# A helical minibinder against thioredoxin domain-containing protein 17

The starting design was a 94-residue minibinder that laid two helices against thioredoxin domain-containing protein 17 from Opisthorchis felineus. All structures here were computed, and every verdict on binding comes from a prediction, with nothing measured.

Target sequence: MRERKERFADSVEQVEQYTKDALNCQLRVYAFFIGTTDPITGDSWCPDCRTAEPIVEEATKKMSEKDLFIMCEVGDRDHWKTPTNPFRTHPVFKLTEIPTLLSFCLNSGEIGVKSRLLGDGCKDSAQVGTFFSEG

Starting binder: NNNYSKTDRILIAILKIQGATFERLAAQAKAKLAALQASGSATEEEIRAAESEVQRRKRKFRNQIEKYRGYIDKNNEEGDRLAKEYYEMIAAVQ

Co-folded model of the target and the binder:
Amino acid sequence: MRERKERFADSVEQVEQYTKDALNCQLRVYAFFIGTTDPITGDSWCPDCRTAEPIVEEATKKMSEKDLFIMCEVGDRDHWKTPTNPFRTHPVFKLTEIPTLLSFCLNSGEIGVKSRLLGDGCKDSAQVGTFFSEG
Amino acid sequence: NNNYSKTDRILIAILKIQGATFERLAAQAKAKLAALQASGSATEEEIRAAESEVQRRKRKFRNQIEKYRGYIDKNNEEGDRLAKEYYEMIAAVQ
Repeated sequence: MRERKERFADSVEQVEQYTKDALNCQLRVYAFFIGTTDPITGDSWCPDCRTAEPIVEEATKKMSEKDLFIMCEVGDRDHWKTPTNPFRTHPVFKLTEIPTLLSFCLNSGEIGVKSRLLGDGCKDSAQVGTFFSEG
Repeated sequence: NNNYSKTDRILIAILKIQGATFERLAAQAKAKLAALQASGSATEEEIRAAESEVQRRKRKFRNQIEKYRGYIDKNNEEGDRLAKEYYEMIAAVQ
């Protein structure tokens, strides 16, 4: 039985490359952006992300080998709070908060965002479920 | 360069300590799932949540290894052995 493909990223370049490659192979691509995991505690420094992670994990069970799920860490707290964090300034991702879910598409060969689920929406299992159904 | 210096050996030791944290959390999640399955009284939702927590902890463990793969996977037997150990620990919690 084939499961969804999974990748880890901690840079905008990784998300770009994984997303472009997967979209060119006709996969549906989703990325979940969270505050970086603290290796001492084993959890994200971001409380909202800690709440959202199990909810998103449960929702990914419906994914198949036609899906790519990217877990992306955007930085520690200080780096995320910096206005020039690359995930905030990136012309496509344009993150304003974490946690955030994005789905992607190709527009004339360029990566675009198909849908966004921001912040508190990632802590709502119904909204997360709808997000992955509409992918 | 990628050869292990004293600094690299210290970093690898830190990664071994951090790996123990992730291994313990994954094992705890797996034990909780097993207990719920054995109880005969767990709801479908409780079992599903425990299954998800096992997968989440395994993913976090794998992701931690991938962050430091440059020091684990490179031209060094100790780094290669550590990487193998961590991936085997992830497999063992399945």

On binder helix 1, Gln18 and Phe22 rested against the target loop around Pro39. Helix 2 supplied the other contacts. Its Arg48 and Ser52 met target Glu58, while Arg56, Arg57, Arg59 and Lys60 formed salt bridges across an acidic patch made of target Asp43, Glu53 and Glu57. Farther along, binder Arg62 paired with target Glu6, and binder Asn63 and Lys67 lay against Phe8 on a target strand, the lysine also reaching target Glu73.

Each candidate was made by mutating the best binder so far, called the baseline, and was compared with it.

## The Pro39 loop and the acidic patch

The Q18E candidate, mutated in helix 1, ranked better and became the baseline. Glutamate lay against target Pro39 just as glutamine had. The side chains are nearly the same shape, and no new contact explained why the negative charge was favored.

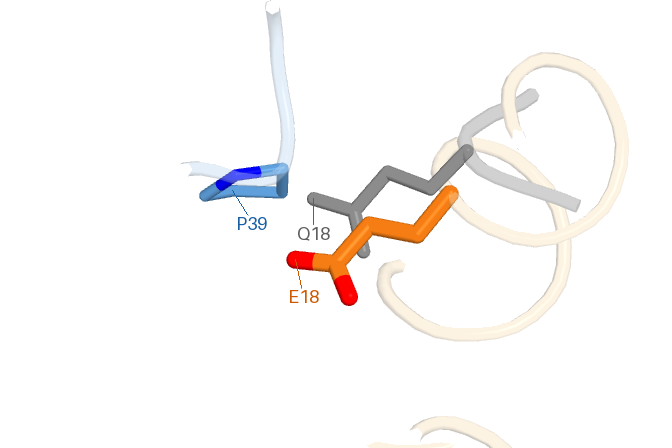
Q18E beside target Pro39, with the old side chain gray, the new one orange and target residues blue, as in all the close-ups. The close-ups each come from a single predicted structure, whose polar contacts are dashed; some don't hold up in repeat predictions, and the text doesn't count them.

Combining R56M and E66R in helix 2 gave a candidate that ranked far worse. Binder Arg56 had bridged to target Asp43 and Glu53 and lain along Pro54 and Glu57. The binder now adopted a different pose, with Met56 against target Glu6, Phe8 and Met71. Binder residue 66, which had only grazed target Phe8, paired with Asp43 as an arginine. Moving a positive charge along the helix may have encouraged the rearrangement, but neither mutation was tested alone.

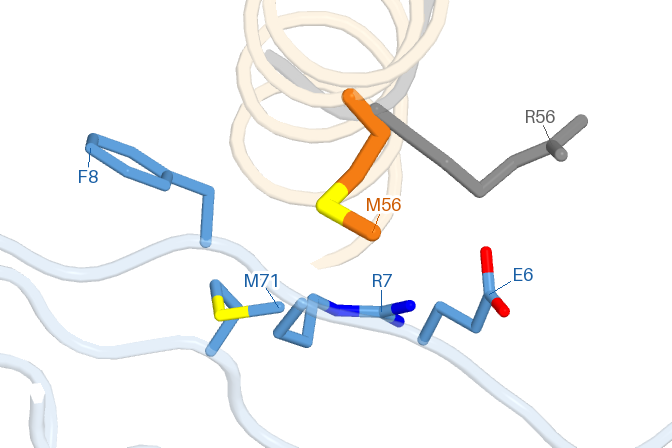
R56M near target Glu6, Arg7, Phe8 and Met71, with the old binder laid onto the new pose.

R56Q with R59E ranked far worse, and the binder could not be placed reliably. Its Arg56 had paired with target Asp43 and Glu53, and its Arg59 with Glu6 and Glu57. Removing both positive charges and adding a negative one plausibly made the helix a poor match for this acidic surface.

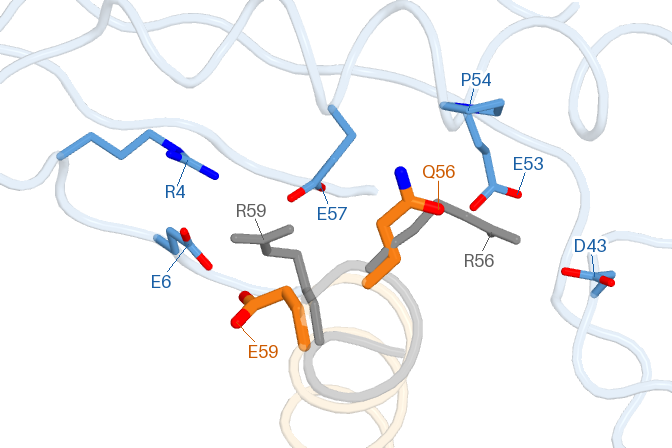
R56Q and R59E laid onto the earlier pose, near target Glu6, Asp43, Glu53 and Glu57.

## The middle of helix 2

On its own, N63P ranked far worse, leaving no trustworthy model of the complex. Binder Asn63 had touched target Phe8. Proline lacks the backbone hydrogen that a helix needs for its hydrogen bonding, so it probably distorted the main binding helix.

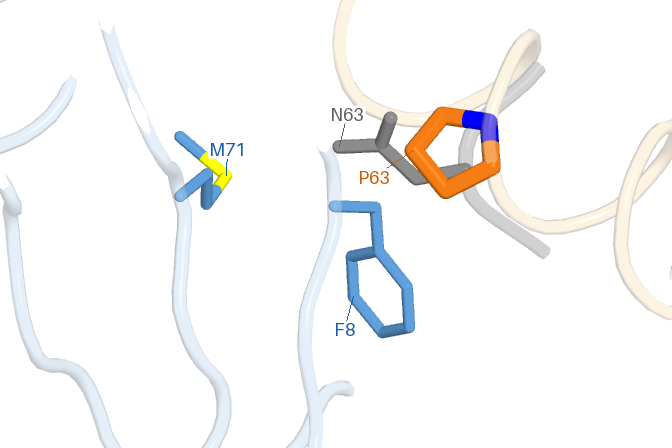
N63P beside target Phe8 and Met71.

R56V left the ranking about the same and was not kept. Valine gave up arginine's salt bridges to target Asp43 and Glu53 but still lay against Glu53, Pro54 and Glu57. Elsewhere, binder Leu25 gained contact with target Gly42 and binder Gln55 with Glu57, while binder Ser52 lost its hydrogen bond to Lys61. The charge at position 56 thus appeared dispensable when the neighboring basic residues remained.

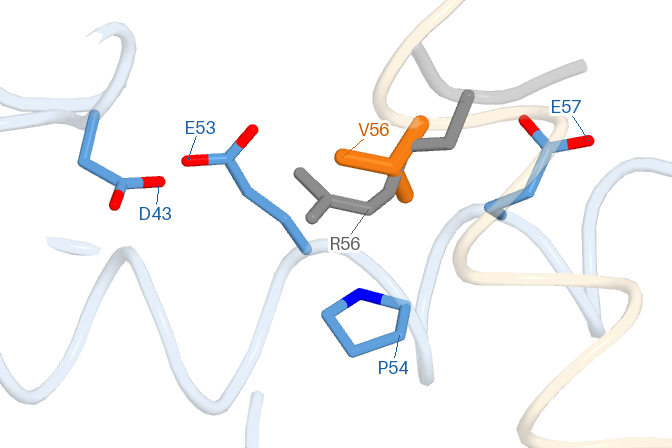
R56V among target Asp43, Glu53, Pro54 and Glu57.

The candidate carrying Q64Y and E66D ranked worse. Binder Gln64 had only brushed target Thr37 and Glu73, whereas the tyrosine reached Pro39. The shorter Asp66 lost glutamate's faint contact with target Phe8. Aspartate is also less suited to helices, but the cost could not be assigned to either mutation.

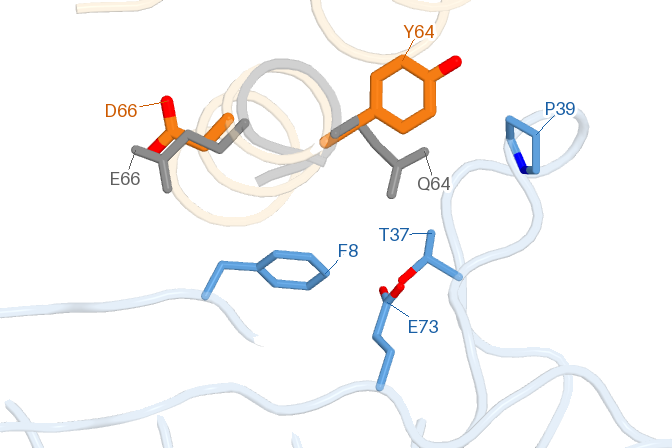
Q64Y and E66D with target Phe8, Thr37, Pro39 and Glu73.

R56Y together with K60I ranked far worse and yielded no dependable binding position. Besides the salt bridges of Arg56, the binder lost Lys60, which had hydrogen-bonded to target Thr37 and paired with Glu53. Since valine had been tolerated at 56, the loss of lysine was a reasonable suspect, although tyrosine's bulk could also have mattered.

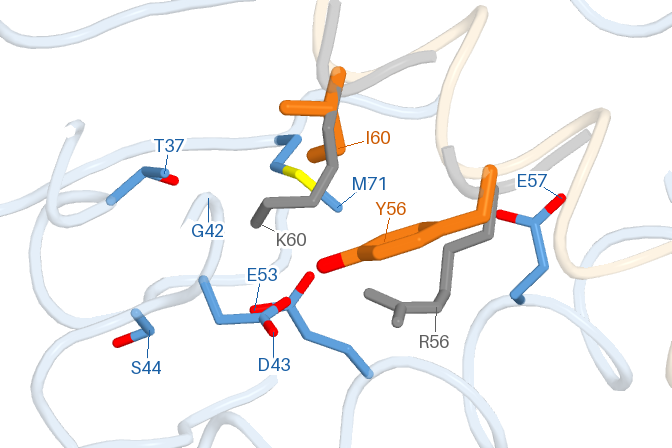
R56Y and K60I laid onto the earlier pose, near target Thr37, Asp43, Glu53 and Glu57.

With S52W and Q64N, the design ranked far worse. Binder Ser52 had hydrogen-bonded to target Glu58 and Lys61; tryptophan bonded to and leaned on Glu58 but missed Lys61. Asn64 made no lasting contact where glutamine had made light ones. Binder Arg56 also came away from target Pro54 and Glu57, and binder Lys67 lost its bridge to Glu73. The large ring may have propped the helix off the surface, though its effect was not isolated.

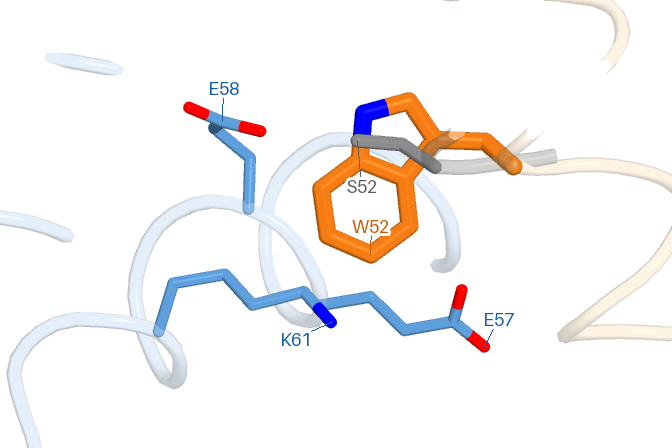
S52W beside target Glu57, Glu58 and Lys61.

T21S paired with K60P ranked far worse, with the binder's placement uncertain. Thr21, on helix 1, had been at the fringe of target Pro39 and Ile40. Proline seemed the likelier cause, since it both removed the lysine's links to target Thr37 and Glu53 and put a helix breaker in the center of the interface.

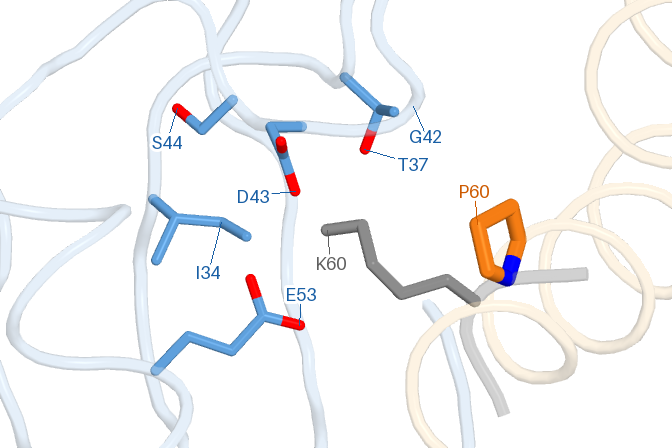
K60P near target Thr37, Asp43 and Glu53.

## Around target Phe8 and the end of helix 2

The single mutation K67S ranked far worse, and no convincing pose emerged. Binder Lys67 had laid its hydrocarbon chain against target Phe8 while its charged tip paired with Glu73. Serine is too short for the first role and lacks the charge for the second, suggesting that this lysine helped anchor the end of the helix.

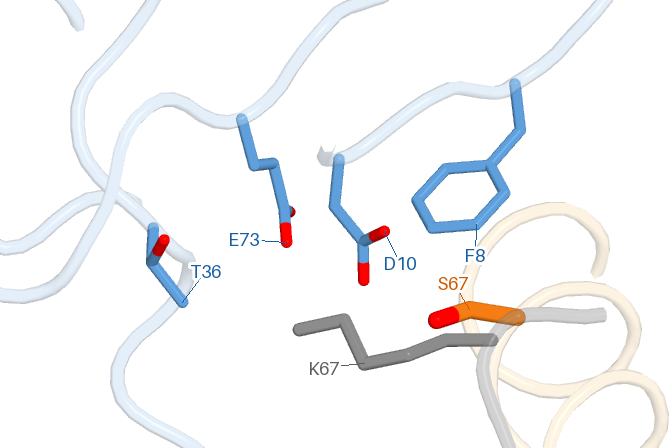
K67S near target Phe8, Asp10, Thr36 and Glu73.

N63I ranked worse than the baseline. Isoleucine still met target Phe8, as asparagine had, but binder Arg56 lost contact with target Glu57. Greater hydrophobicity was evidently not enough here; branching close to the backbone may have given an awkward fit.

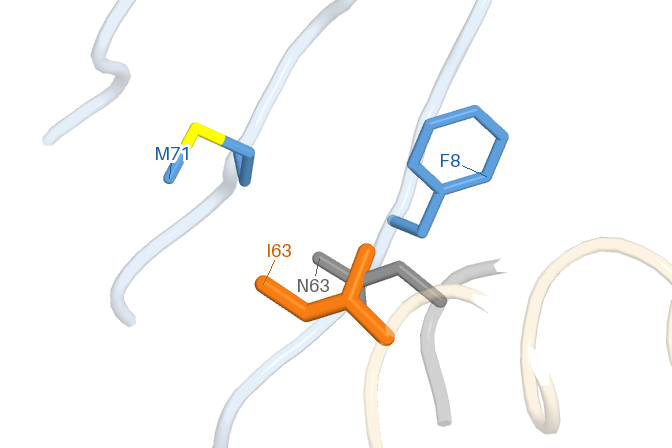
N63I beside target Phe8 and Met71.

I72M, in the loop after helix 2, ranked far better and was adopted as the baseline. Neither isoleucine nor methionine held a steady contact with the target. The only gain was a distant hydrogen bond from binder Arg59 to target Thr60. An effect on the binder's own packing was possible, but the contacts did not explain so large an improvement.

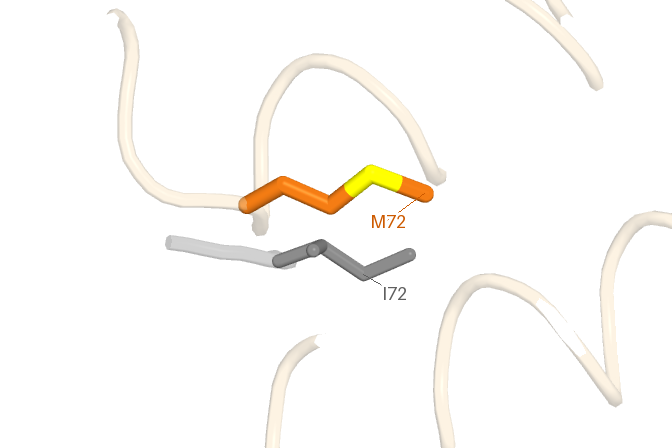
I72M, with no target residue close enough to be drawn.

## Between target Thr37 and Glu53

F22R combined with K60S ranked far worse and could not be positioned with confidence. Binder Phe22 had covered target Thr37 and Gly42, while binder Lys60 had linked Thr37 and Glu53. Serine could not be expected to span that gap. Isoleucine, proline and serine at 60 had now all accompanied a loss of pose, which pointed to the lysine, although each came with a second mutation.

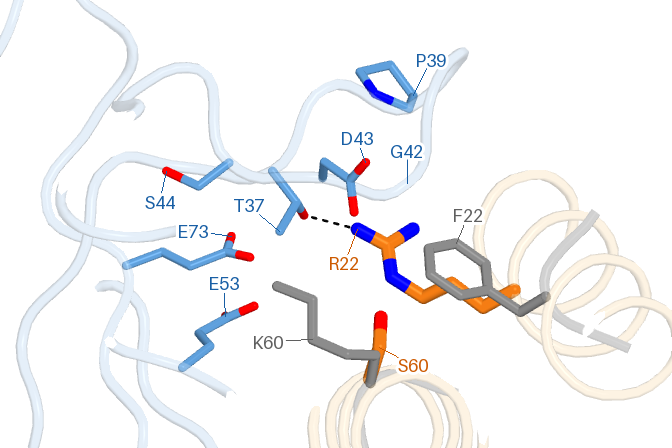
F22R and K60S near target Thr37, Pro39, Gly42 and Glu53.

The R56K candidate ranked about the same, so arginine stayed. Lysine kept the charge but only skimmed target Asp43 and Glu57, without arginine's salt bridges. Binder Ile14, Ile17 and Thr21 gained contacts with target Pro39, while binder Phe22 left Thr37 and Gly42 and binder Arg59 left Phe69. As with valine, losses at 56 may have been offset elsewhere.

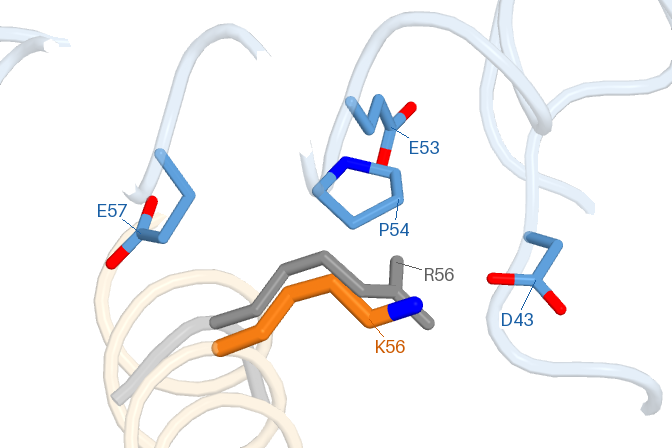
R56K among target Asp43, Glu53, Pro54 and Glu57.

## The strand face and its charged border

N63Y and Y71K together ranked better, and both entered the baseline. Where binder Asn63 had touched only target Phe8, tyrosine spread across Glu6, Arg7, Phe8, Phe69 and Met71 and hydrogen-bonded to Glu6. A flat ring with a polar tip suits such a mixed surface, and could explain the contrast with isoleucine. At binder position 71, a hydrogen bond to target Asp10 became a salt bridge, so the credit could not be divided.

The contacts of helix 1 changed too: Ile14 and Ile17 settled against target Pro39, and Ile17 against Ile40, while Phe22 left Thr37 and Gly42. Binder Arg56 lost its bridge to target Asp43.

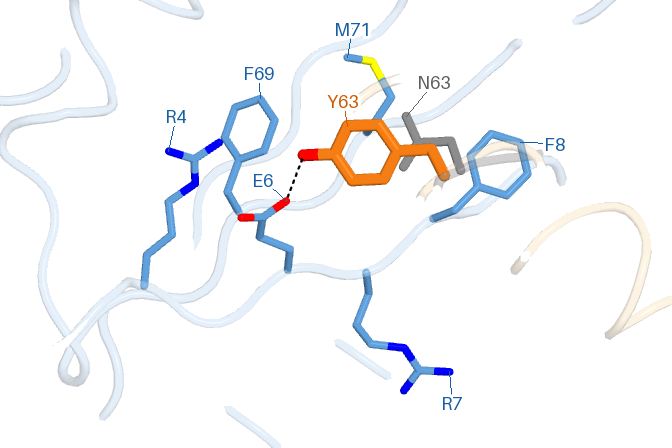
N63Y with target Glu6, Arg7, Phe8, Phe69 and Met71.

R57G with K67M ranked far worse. Binder Arg57 had bonded to the backbone of target Gly42 and paired with Asp43, and binder Lys67 had engaged Phe8 and Glu73. Neither replacement kept a stable contact. The pose shifted, pulling binder Ile14 and Ile17 off the Pro39 loop, while binder Arg24, Leu25 and Ser52 found new contacts. The loss of charged anchors was a plausible cause, and glycine may also have loosened the helix.

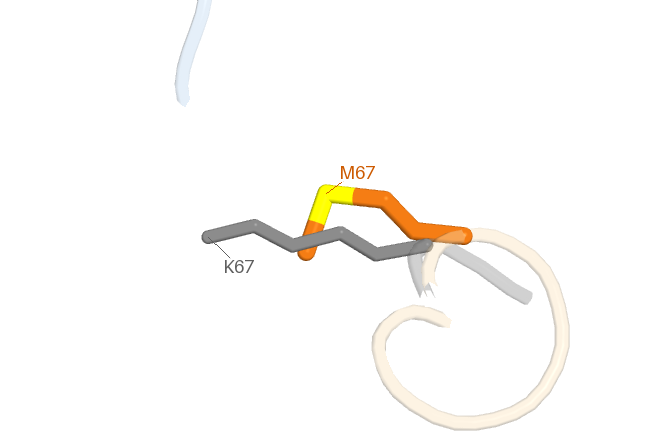
K67M, with the old binder laid onto the new pose and no target residue close enough to be drawn.

R59N made little difference to the ranking and was set aside. Binder Arg59 had bridged to target Glu6 and Glu57 but also sat near the like charge of Arg4. Asparagine hydrogen-bonded to Glu57, while binder Arg62 picked up the Glu6 bridge and binder Lys60 bonded to Thr37. These gains, with relief of the repulsion, may have balanced the losses.

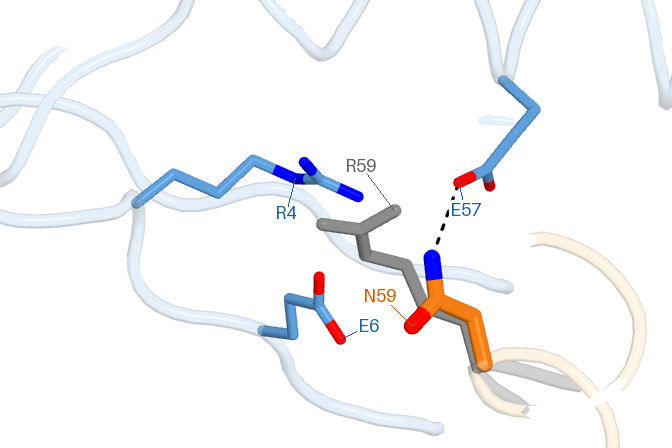
R59N near target Arg4, Glu6 and Glu57.

E66Q ranked level with the baseline, which was retained. In this baseline, binder Glu66 paired with target Arg7, lay against Phe8 and hydrogen-bonded to its backbone. Glutamine lost Arg7 but preserved the Phe8 interactions, suggesting that reach and hydrogen bonding mattered more than charge.

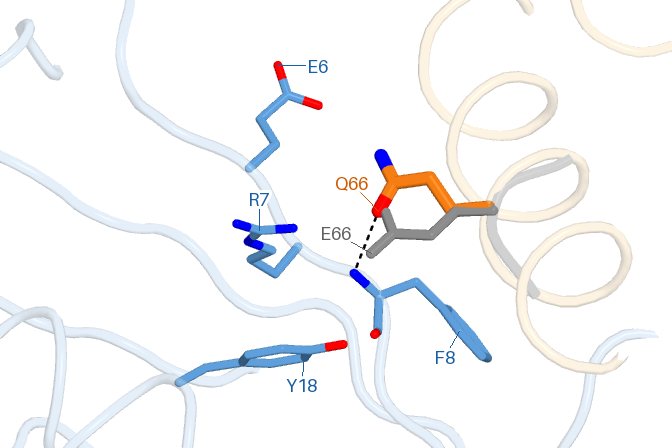
E66Q near target Glu6, Arg7, Phe8 and Tyr18.

## What the target wants from a binder

The best design carried Q18E, N63Y, Y71K and I72M. It ranked far better than the starting design, and its interface was predicted with confidence.

Final binder: NNNYSKTDRILIAILKIEGATFERLAAQAKAKLAALQASGSATEEEIRAAESEVQRRKRKFRYQIEKYRGKMDKNNEEGDRLAKEYYEMIAAVQ

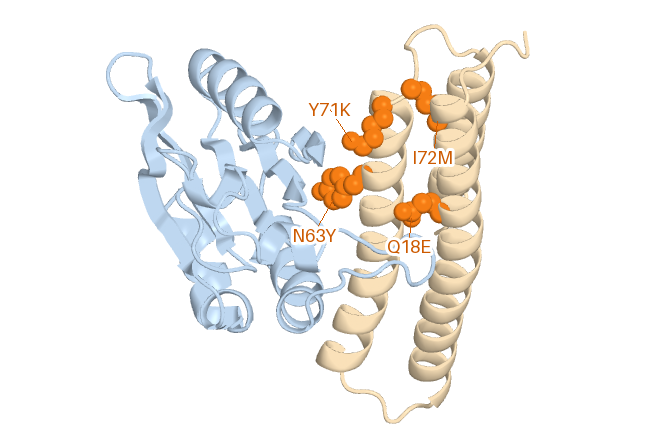
The final complex, with the target pale blue, the binder pale orange and side chains that differ from the start as orange spheres.

The predictions favored an unbroken helix presenting long, positive side chains to the target's acidic residues. Binder Lys67, against target Phe8 and Glu73, had the most direct support. Binder Lys60, facing Thr37 and Glu53, and Arg57, facing Gly42 and Asp43, also appeared important, though only from paired mutations. Tyrosine at 63, covering the strand face, was favored together with lysine at 71, opposite target Asp10.

On helix 1, the preferred model set Ile14, Ile17 and Glu18 against the target's Pro39 loop, with Thr21 and Arg24 bonding to its backbone. Glu18 and the noncontacting Met72 each improved the ranking, for reasons the contacts left unclear. Taken singly, binder position 56 tolerated valine or lysine, 59 asparagine and 66 glutamine.

The predictions argued against proline within helix 2, serine at 67, isoleucine at 63 and removing several positive charges at once. Less certainly, they favored keeping a small polar residue at 52, beside target Glu58 and Lys61, over a bulky ring.